# Side-chain choices in a minibinder for an archaeal thioredoxin-like protein

A tyrosine in a cysteine-proline-tyrosine-cysteine motif is the landmark of this site on an archaeal thioredoxin-like fold domain-containing protein. A 94-residue minibinder is modelled against it, facing the target mainly with its first and third helices.

Target sequence: MSTFLSDIIDLSRGEPKISSDLKEQVRSISFPVHIQVFITPQCPYCPPAVKLAHDFAMLNPNVTGDMVEVTEFPALSEKYNVMGVPKTVINETLELEGAYPVDVVLKKILELKP

Starting binder: DEYYREYELYNKIMKEARALILKVLEKMGGNIDVDKLAKEVKKLFKEFVKKYGDVEIIWAGFDSVLSAMALKYKDYEKFREVMKRLRELAIELQ

Here is the predicted structure of the unmutated complex.
């Protein structure tokens, strides 16, 4: 876990590539968004997915982001049939298995607008 | 663009590895033999290295799937041992 946390810290300190346009779209989200990112500590593609959820939550109070370590939360991981990480679950309905760029995830979130 | 292509490759490898590893596990009939599973997973790993070339991405995909399978099969010790043996192979092949 400490190596994983160090990777997230390093990514946060490295200037994230979120354009002003994408930041404005994140800020414009007008409905509650709950992002759950299922991870394992050794997965090298998991830190960027967690950082994405953290960045969205920092930009918009409607957004919350949770990091879910699959072995620490087996019932929750089983509920979403996690069979590979990272897996991002948004509002308990949208499921994205794998690693995806910010613009792809954001587009999917905006499609959830009630 | 470069991040997008790397993610696409990782996602493809992870999903292909999952499908093949599930077939190996299904063939075992629920009684997991660590030595046999490790042998079959190593064989698949070598085939992926031949096909995709990037040992690090392939290892990441296999490790991701095996970690999730450990949860699904509630047998962390056996899958942890398989992942350990696979890591040794990955280091050897780099």
């Amino acid at each position: 876990m400490s190596t994983f946390l160090s990777d997230i810290i390093d990514l946060s300190r490295g200037e994230p590539k979120i354009s002003s346009d994408l930041k404005e779209q994140v800020r414009s989200i007008s409905f509650p968004v709950h992002i759950q990112v299922f991870i394992t500590p050794q997965c090298p593609y998991c830190p960027p997915a967690v950082k994405l959820a953290h960045d969205f939550a920092m930009l918009n109070p409607n957004v919350t982001g949770d990091m879910v370590e699959v072995t620490e939360f087996p019932a929750l991981s089983e509920k979403y049939n996690v069979m590979g990480v990272p897996k991002t679950v948004i509002n308990e309905t949208l499921e994205l298995e794998g690693a995806y760029p910010v613009d792809v995830v954001l587009k999917k979130i905006l499609e959830l607008k009630p | 663009d470069e991040y997008y292509r790397e993610y696409e490759l990782y996602n493809k490898i992870m999903k292909e590895a999952r499908a093949l590893i599930l077939k190996v596990l299904e063939k075992m009939g629920g009684n997991i033999d660590v030595d046999k599973l490790a042998k079959e997973v190593k064989k698949l790993f070598k085939e992926f290295v031949k096909k995709y070339g990037d040992v690090e991405i392939i290892w990441a995909g296999f490790d991701s799937v095996l970690s999730a399978m450990a949860l699904k099969y509630k047998d962390y010790e056996k899958f942890r041992e398989v992942m350990k043996r696979l890591r040794e192979l990955a280091i050897e092949l780099q």

All structures and outcomes here are computed, and none has been checked by experiment. Each trial is compared with the reference, the best design so far. Residues belong to the binder unless marked as the target's.

## Trial 1

What happens to predicted binding if we go with S64->L?

Result: It gets much weaker. In the third helix, S64 hydrogen-bonds to the backbone of target V85. Leucine cannot make that bond and needs more room, which may explain why the variant finds no reliable pose.

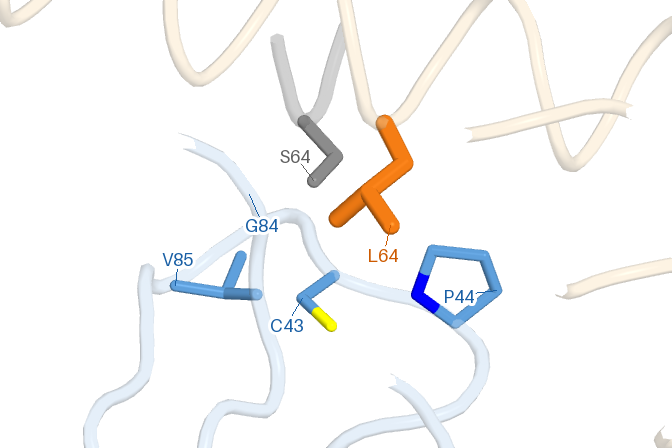
S64->L near target G84 and V85, with the old side chain gray, the new one orange and target residues blue. Each close-up shows one of several predicted models, with close polar atoms joined by dashes; the description keeps to bonds found in a majority of the models.

## Trial 2

Is predicted binding diminished in the variant with Y4->A, A68->I and L71->V?

Result: Yes, greatly, and its placement is uncertain. In the reference, Y4 rests on target P101, A68 on target M83 and L71 on target P74. Losing a ring or crowding the methionine could each be costly, but the effects cannot be separated.

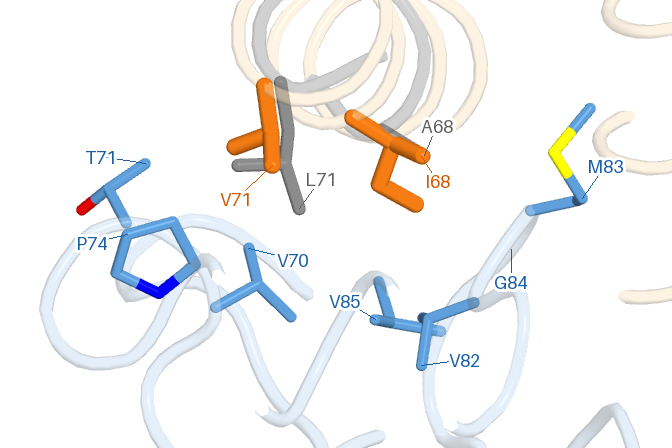
A68->I and L71->V near target M83 and P74.

## Trial 3

Rate Y7->N for predicted binding: helps, hurts, or neutral?

Result: Hurts badly, leaving no dependable pose. From the first helix, Y7 lies against target Y45, A99, Y100 and P101. Small, polar asparagine probably cannot cover this largely nonpolar patch.

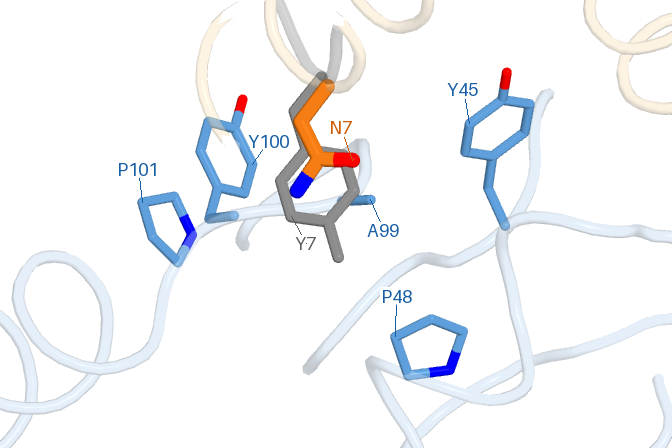
Y7->N among target Y45, A99, Y100 and P101.

## Trial 4

What do Y7->W, Y10->V and K15->M together do to predicted binding?

Result: It falls sharply, and no clear pose emerges. Valine removes the Y10 ring that meets target Y45 and its bond to the target V85 backbone. Tryptophan enlarges position 7, while K15 only grazes target E97 and Y100. No single replacement can be blamed.

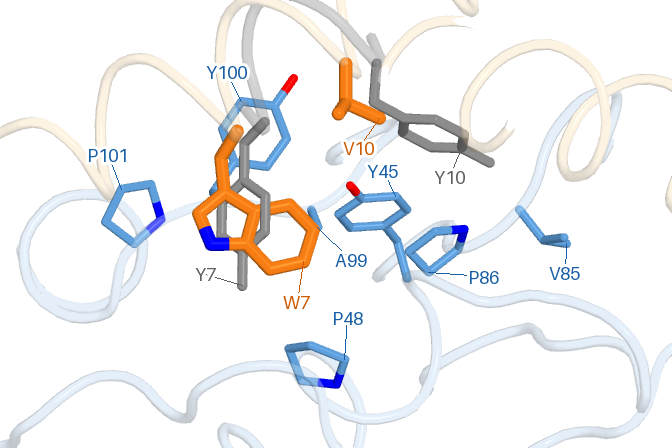
Y7->W and Y10->V near target Y45, V85 and A99.

## Trial 5

Is predicted binding diminished in the A60->K variant?

Result: Yes, diminished. Lysine touches target P44 and Y45 as alanine does, and K72 gains a hydrogen bond to target N81. However, D63 loses its bond to target Q42, and M69 leaves target M83. The long, charged side chain may unsettle the third helix.

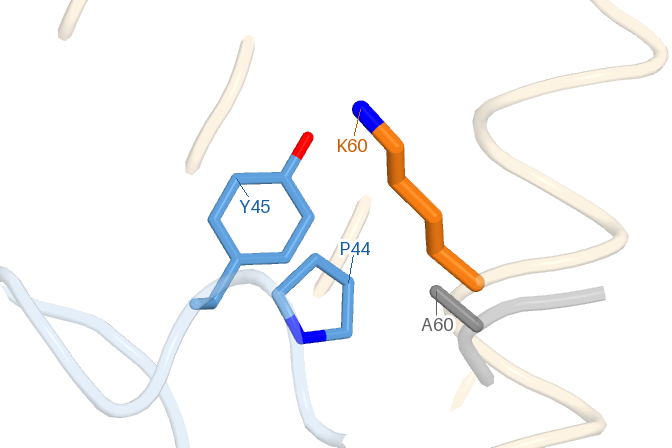
A60->K against target P44 and Y45.

## Trial 6

Rate R18->N with K84->E: is the pair predicted to help, hurt, or be neutral?

Result: Helps, and this becomes the reference. Position 18 still touches target M83 but trades a salt bridge with target E97 for a hydrogen bond to that methionine's backbone. L22 and M69 lose touch with target M83. Position 84, in the fourth helix, has no lasting target contact either way. The new bond may contribute, but neither replacement is tested alone.

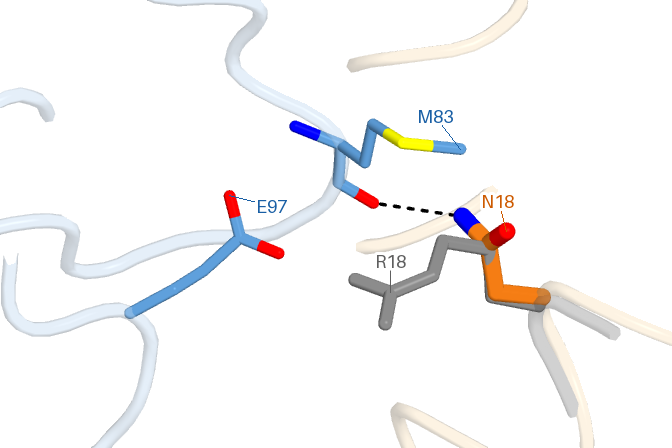
R18->N near target M83 and E97.

## Trial 7

What happens to predicted binding if we go with Y4->G, E6->V and N11->V?

Result: It gets far weaker, with no trustworthy placement. In the reference, Y4 hydrogen-bonds to target D103, E6 to target Y45 and N11 to the target A99 backbone. None of the new residues has a side chain able to do this, and glycine may also loosen the first helix.

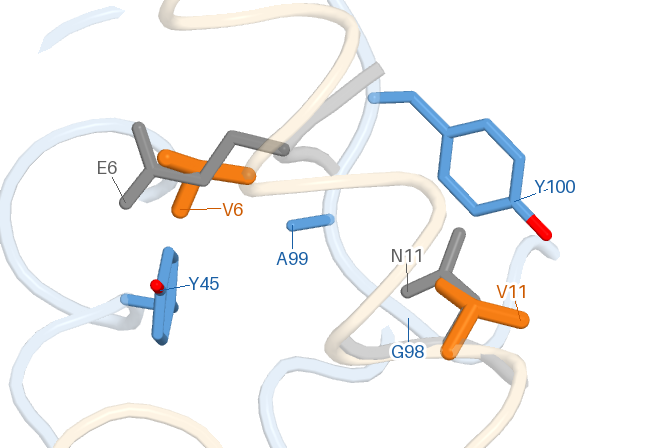
E6->V and N11->V near target Y45 and A99, with the variant laid onto the reference pose.

## Trial 8

Is predicted binding diminished in the Y10->V variant?

Result: Yes, severely; the model cannot place it reliably. Tyrosine sets its ring against target Y45 and reaches the target V85 backbone with a hydrogen bond. Short, nonpolar valine likely fills neither role. This replacement alone could account for trial 4.

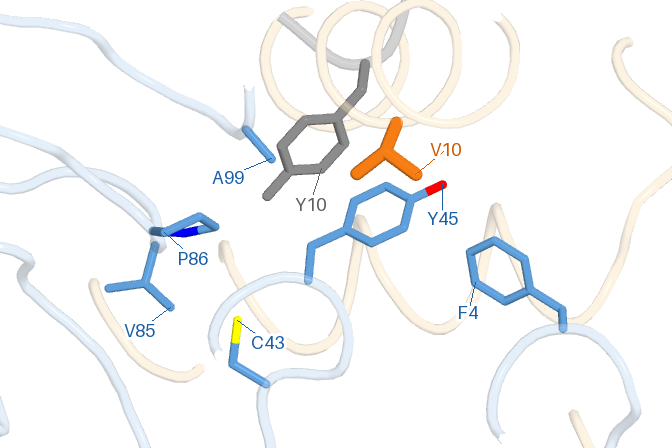
Y10->V near target Y45, V85 and P86.

## Trial 9

Rate N11->Y with N18->I for predicted binding: helps, hurts, or neutral?

Result: Hurts greatly, and the pose is unresolved. The asparagines bond to the target backbone, N11 at A99 and N18 at M83. Tyrosine may be too bulky beside target G98, and isoleucine has no polar group, so either could be responsible.

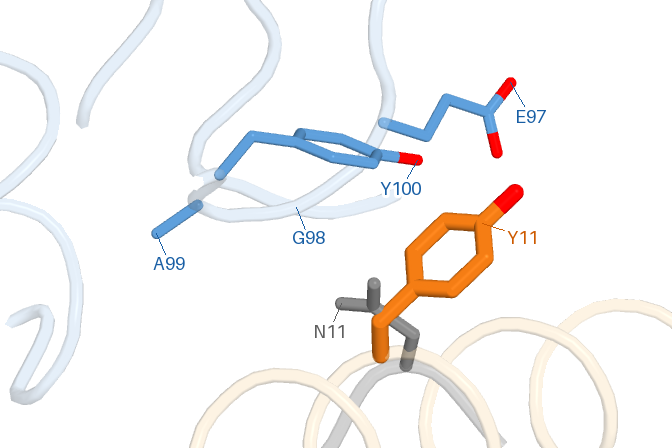
N11->Y near target G98 and A99.

## Trial 10

How does predicted binding respond to E6->M, L71->I and K74->E?

Result: It gets weaker. M6 keeps touching target Y45 but lacks glutamate's hydrogen bond. I71 stays on target P74 while exchanging target S77 for V70 and T71. Reversing the charge at loop position 74 breaks a salt bridge with target E78. The lost polar contacts are plausible causes, though neither is isolated.

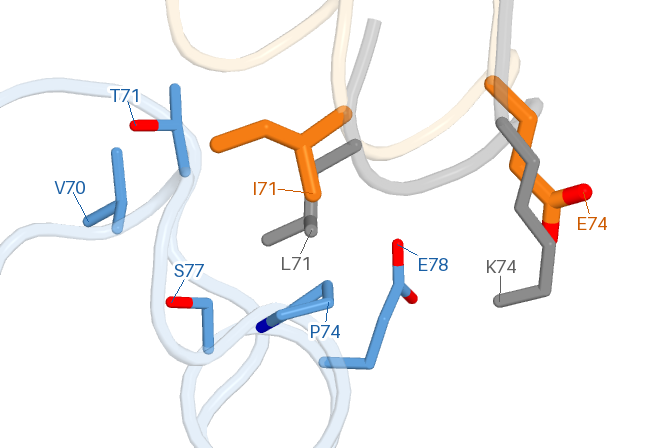
L71->I and K74->E near target P74 and E78.

## Trial 11

Is predicted binding diminished in the L71->N variant?

Result: No; it is enhanced, and N71 is carried into the new reference. Asparagine stays against target P74 and gives up leucine's contact with target S77. These contacts alone do not explain the gain.

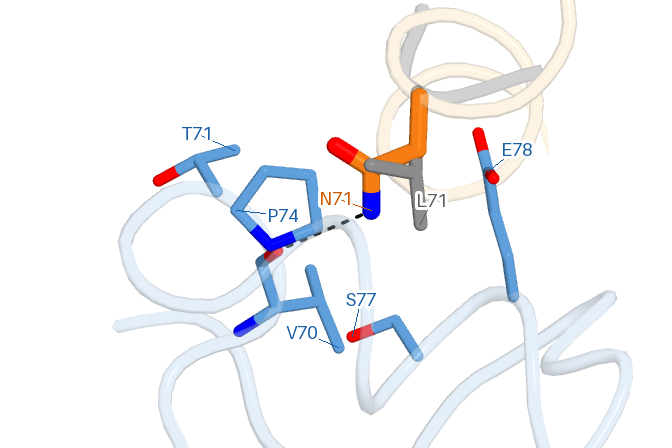
L71->N near target V70, P74 and S77.

## Trial 12

Rate D63->Y for predicted binding: helps, hurts, or neutral?

Result: Hurts badly. Tyrosine lies on target Q42 and C43 but loses aspartate's hydrogen bond to that glutamine. The binder shifts, breaking the bonds from S67 to target Q42 and from N18 to target M83. The ring seems too large to fit without displacing the binder.

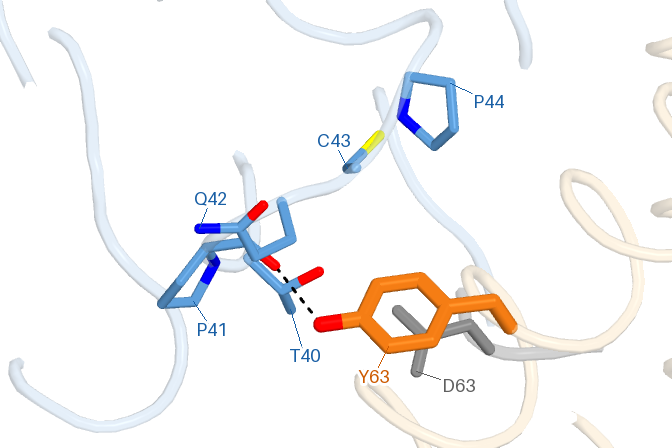
D63->Y beside target Q42 and C43.

## Trial 13

What happens to predicted binding if we combine K27->E, N31->K and D63->Y?

Result: It drops steeply, with no convincing pose. Neither K27 nor N31 holds a steady target contact in the reference. Their replacement fails to rescue Y63, which probably again disrupts bonding to target Q42.

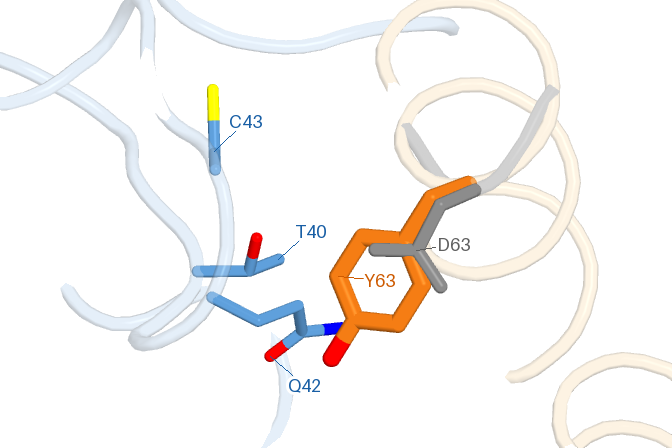
D63->Y near target Q42 and C43, with the variant laid onto the reference pose.

## Trial 14

Is predicted binding diminished in the variant with Y4->W, N18->R and K46->R?

Result: No; it is enhanced, and all three enter the reference. W4 keeps tyrosine's contact with target P101, gives up target D103, and spreads over target E15, P16, P48, A99 and Y100. Nearby, Y7 moves from target Y100 and P101 toward P48, Y3 meets target G14, and K15 bonds to the target E97 backbone.

R18 trades the backbone bond at target M83 for the salt bridge with target E97, while position 46 stays out of steady contact. Tryptophan's broad ring is an appealing explanation, but the credit belongs to the set.

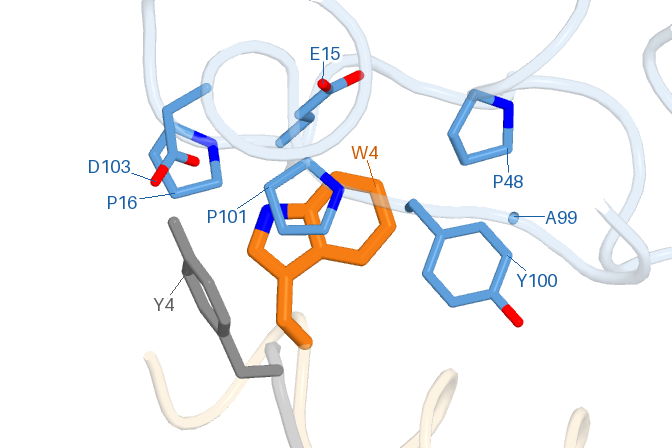
Y4->W among target P16, P48, Y100 and P101.

## Trial 15

Rate Y10->F, K72->R and Y76->W together for predicted binding: helps, hurts, or neutral?

Result: Hurts greatly, despite added contacts. R72 stays on target M83, touches target E78 and bonds to target N81, while W76 reaches target T71. F10 meets target Y45 and P86 but lacks the hydroxyl that bonds to target V85. D63 also loses its bond to target Q42. The missing hydroxyl is a suspect, though not tested alone.

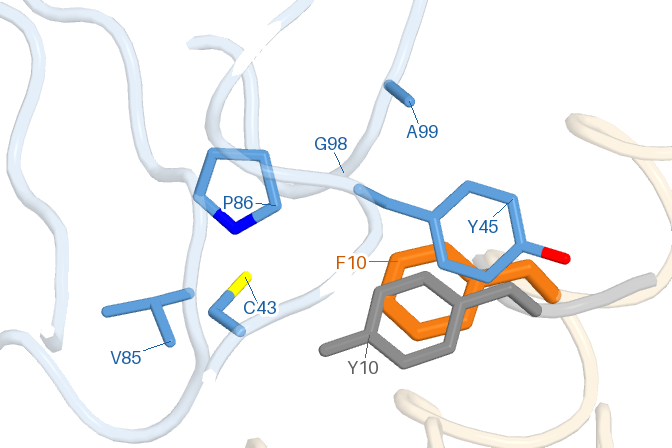
Y10->F near target Y45, V85 and P86.

## Trial 16

What happens to predicted binding if we go with N71->L?

Result: It gets weaker. In this reference, N71 touches target P74 and hydrogen-bonds to the target V70 backbone. Leucine merely rests against that valine, and a new bond from K72 to target N81 does not compensate. Together with trial 11, this suggests that a small polar side chain suits the spot.

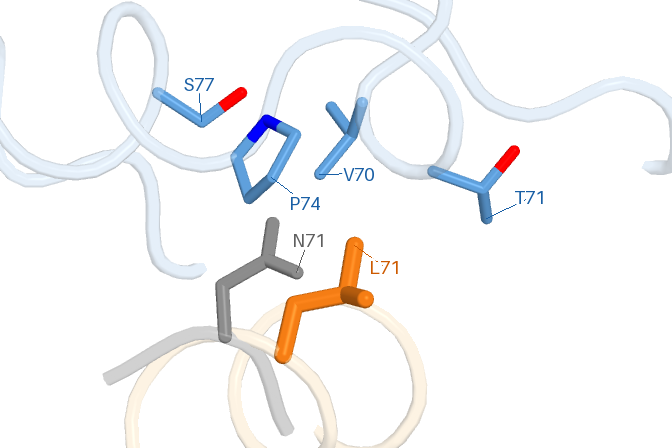
N71->L near target V70 and P74.

## Trial 17

Is predicted binding diminished in the variant with Y10->M and N71->V?

Result: Yes, greatly. M10 still touches target Y45, and V71 meets target V70, T71 and P74, but the bonds to the target backbone at V85 and V70 disappear. Y3 also leaves target G14, E15 and P16. Nonpolar contact apparently does not make up for these losses.

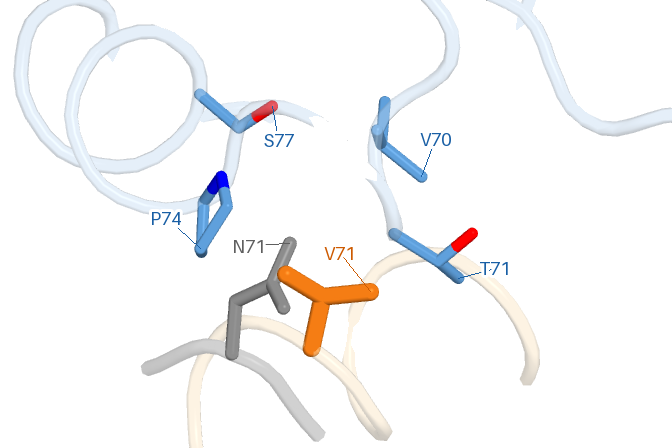
N71->V near target V70, T71 and P74.

## Trial 18

Rate Y10->F, N11->Y and R18->E together for predicted binding: helps, hurts, or neutral?

Result: Hurts badly, and the binder cannot be placed with confidence. The replacements remove the groups that bond to the target backbone at V85 and A99, and put a negative charge where arginine pairs with target E97. Any of these could contribute.

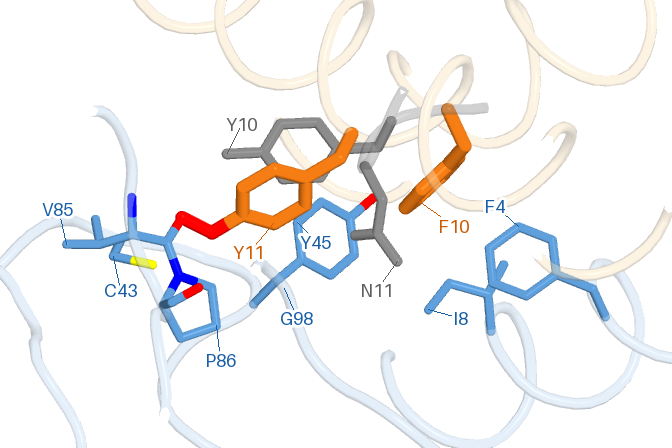
Y10->F and N11->Y near target Y45, V85 and G98.

## What this target wants from a binder

The best design comes from trial 14. It carries Y4->W, K46->R, L71->N and K84->E, with R18 restored. Its predicted binding is far better than the starting design's, and its interface is modelled with confidence.

Final binder: DEYWREYELYNKIMKEARALILKVLEKMGGNIDVDKLAKEVKKLFREFVKKYGDVEIIWAGFDSVLSAMANKYKDYEKFREVMERLRELAIELQ

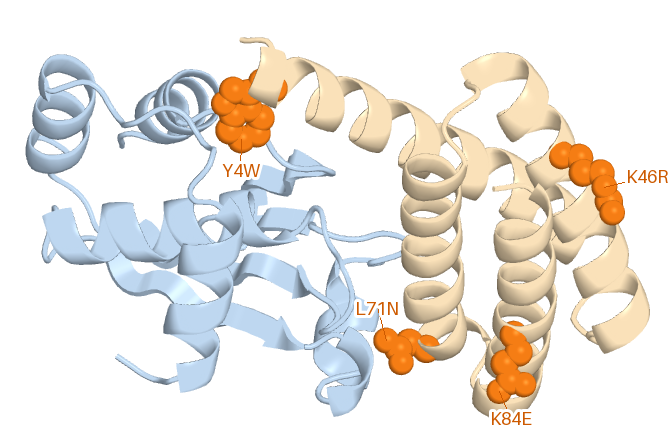
The final complex, with the target pale blue, the binder pale orange and side chains that differ from the start as orange spheres.

On the first helix, the predictions favor aromatic rings over the target's Y45, P48 and A99 to P101: Y7, Y10 and, with less direct evidence, W4. They also favor side chains that hydrogen-bond to the target backbone, with Y10 and S64 reaching target V85, N11 reaching target A99 and N71 reaching target V70.

On the third helix, they favor a small residue at position 60, beside target P44 and Y45, and the compact, polar D63, which shares target Q42 with S67. The best design also surrounds target M83 with R18, L22, A68, M69 and K72, and pairs R18 and K74 with target E97 and E78. Asparagine is a workable alternative at position 18.

The predictions argue against adding bulk at positions 60, 63 and 64, shrinking the rings at 7 and 10, and exchanging a backbone hydrogen bond for nonpolar contact alone.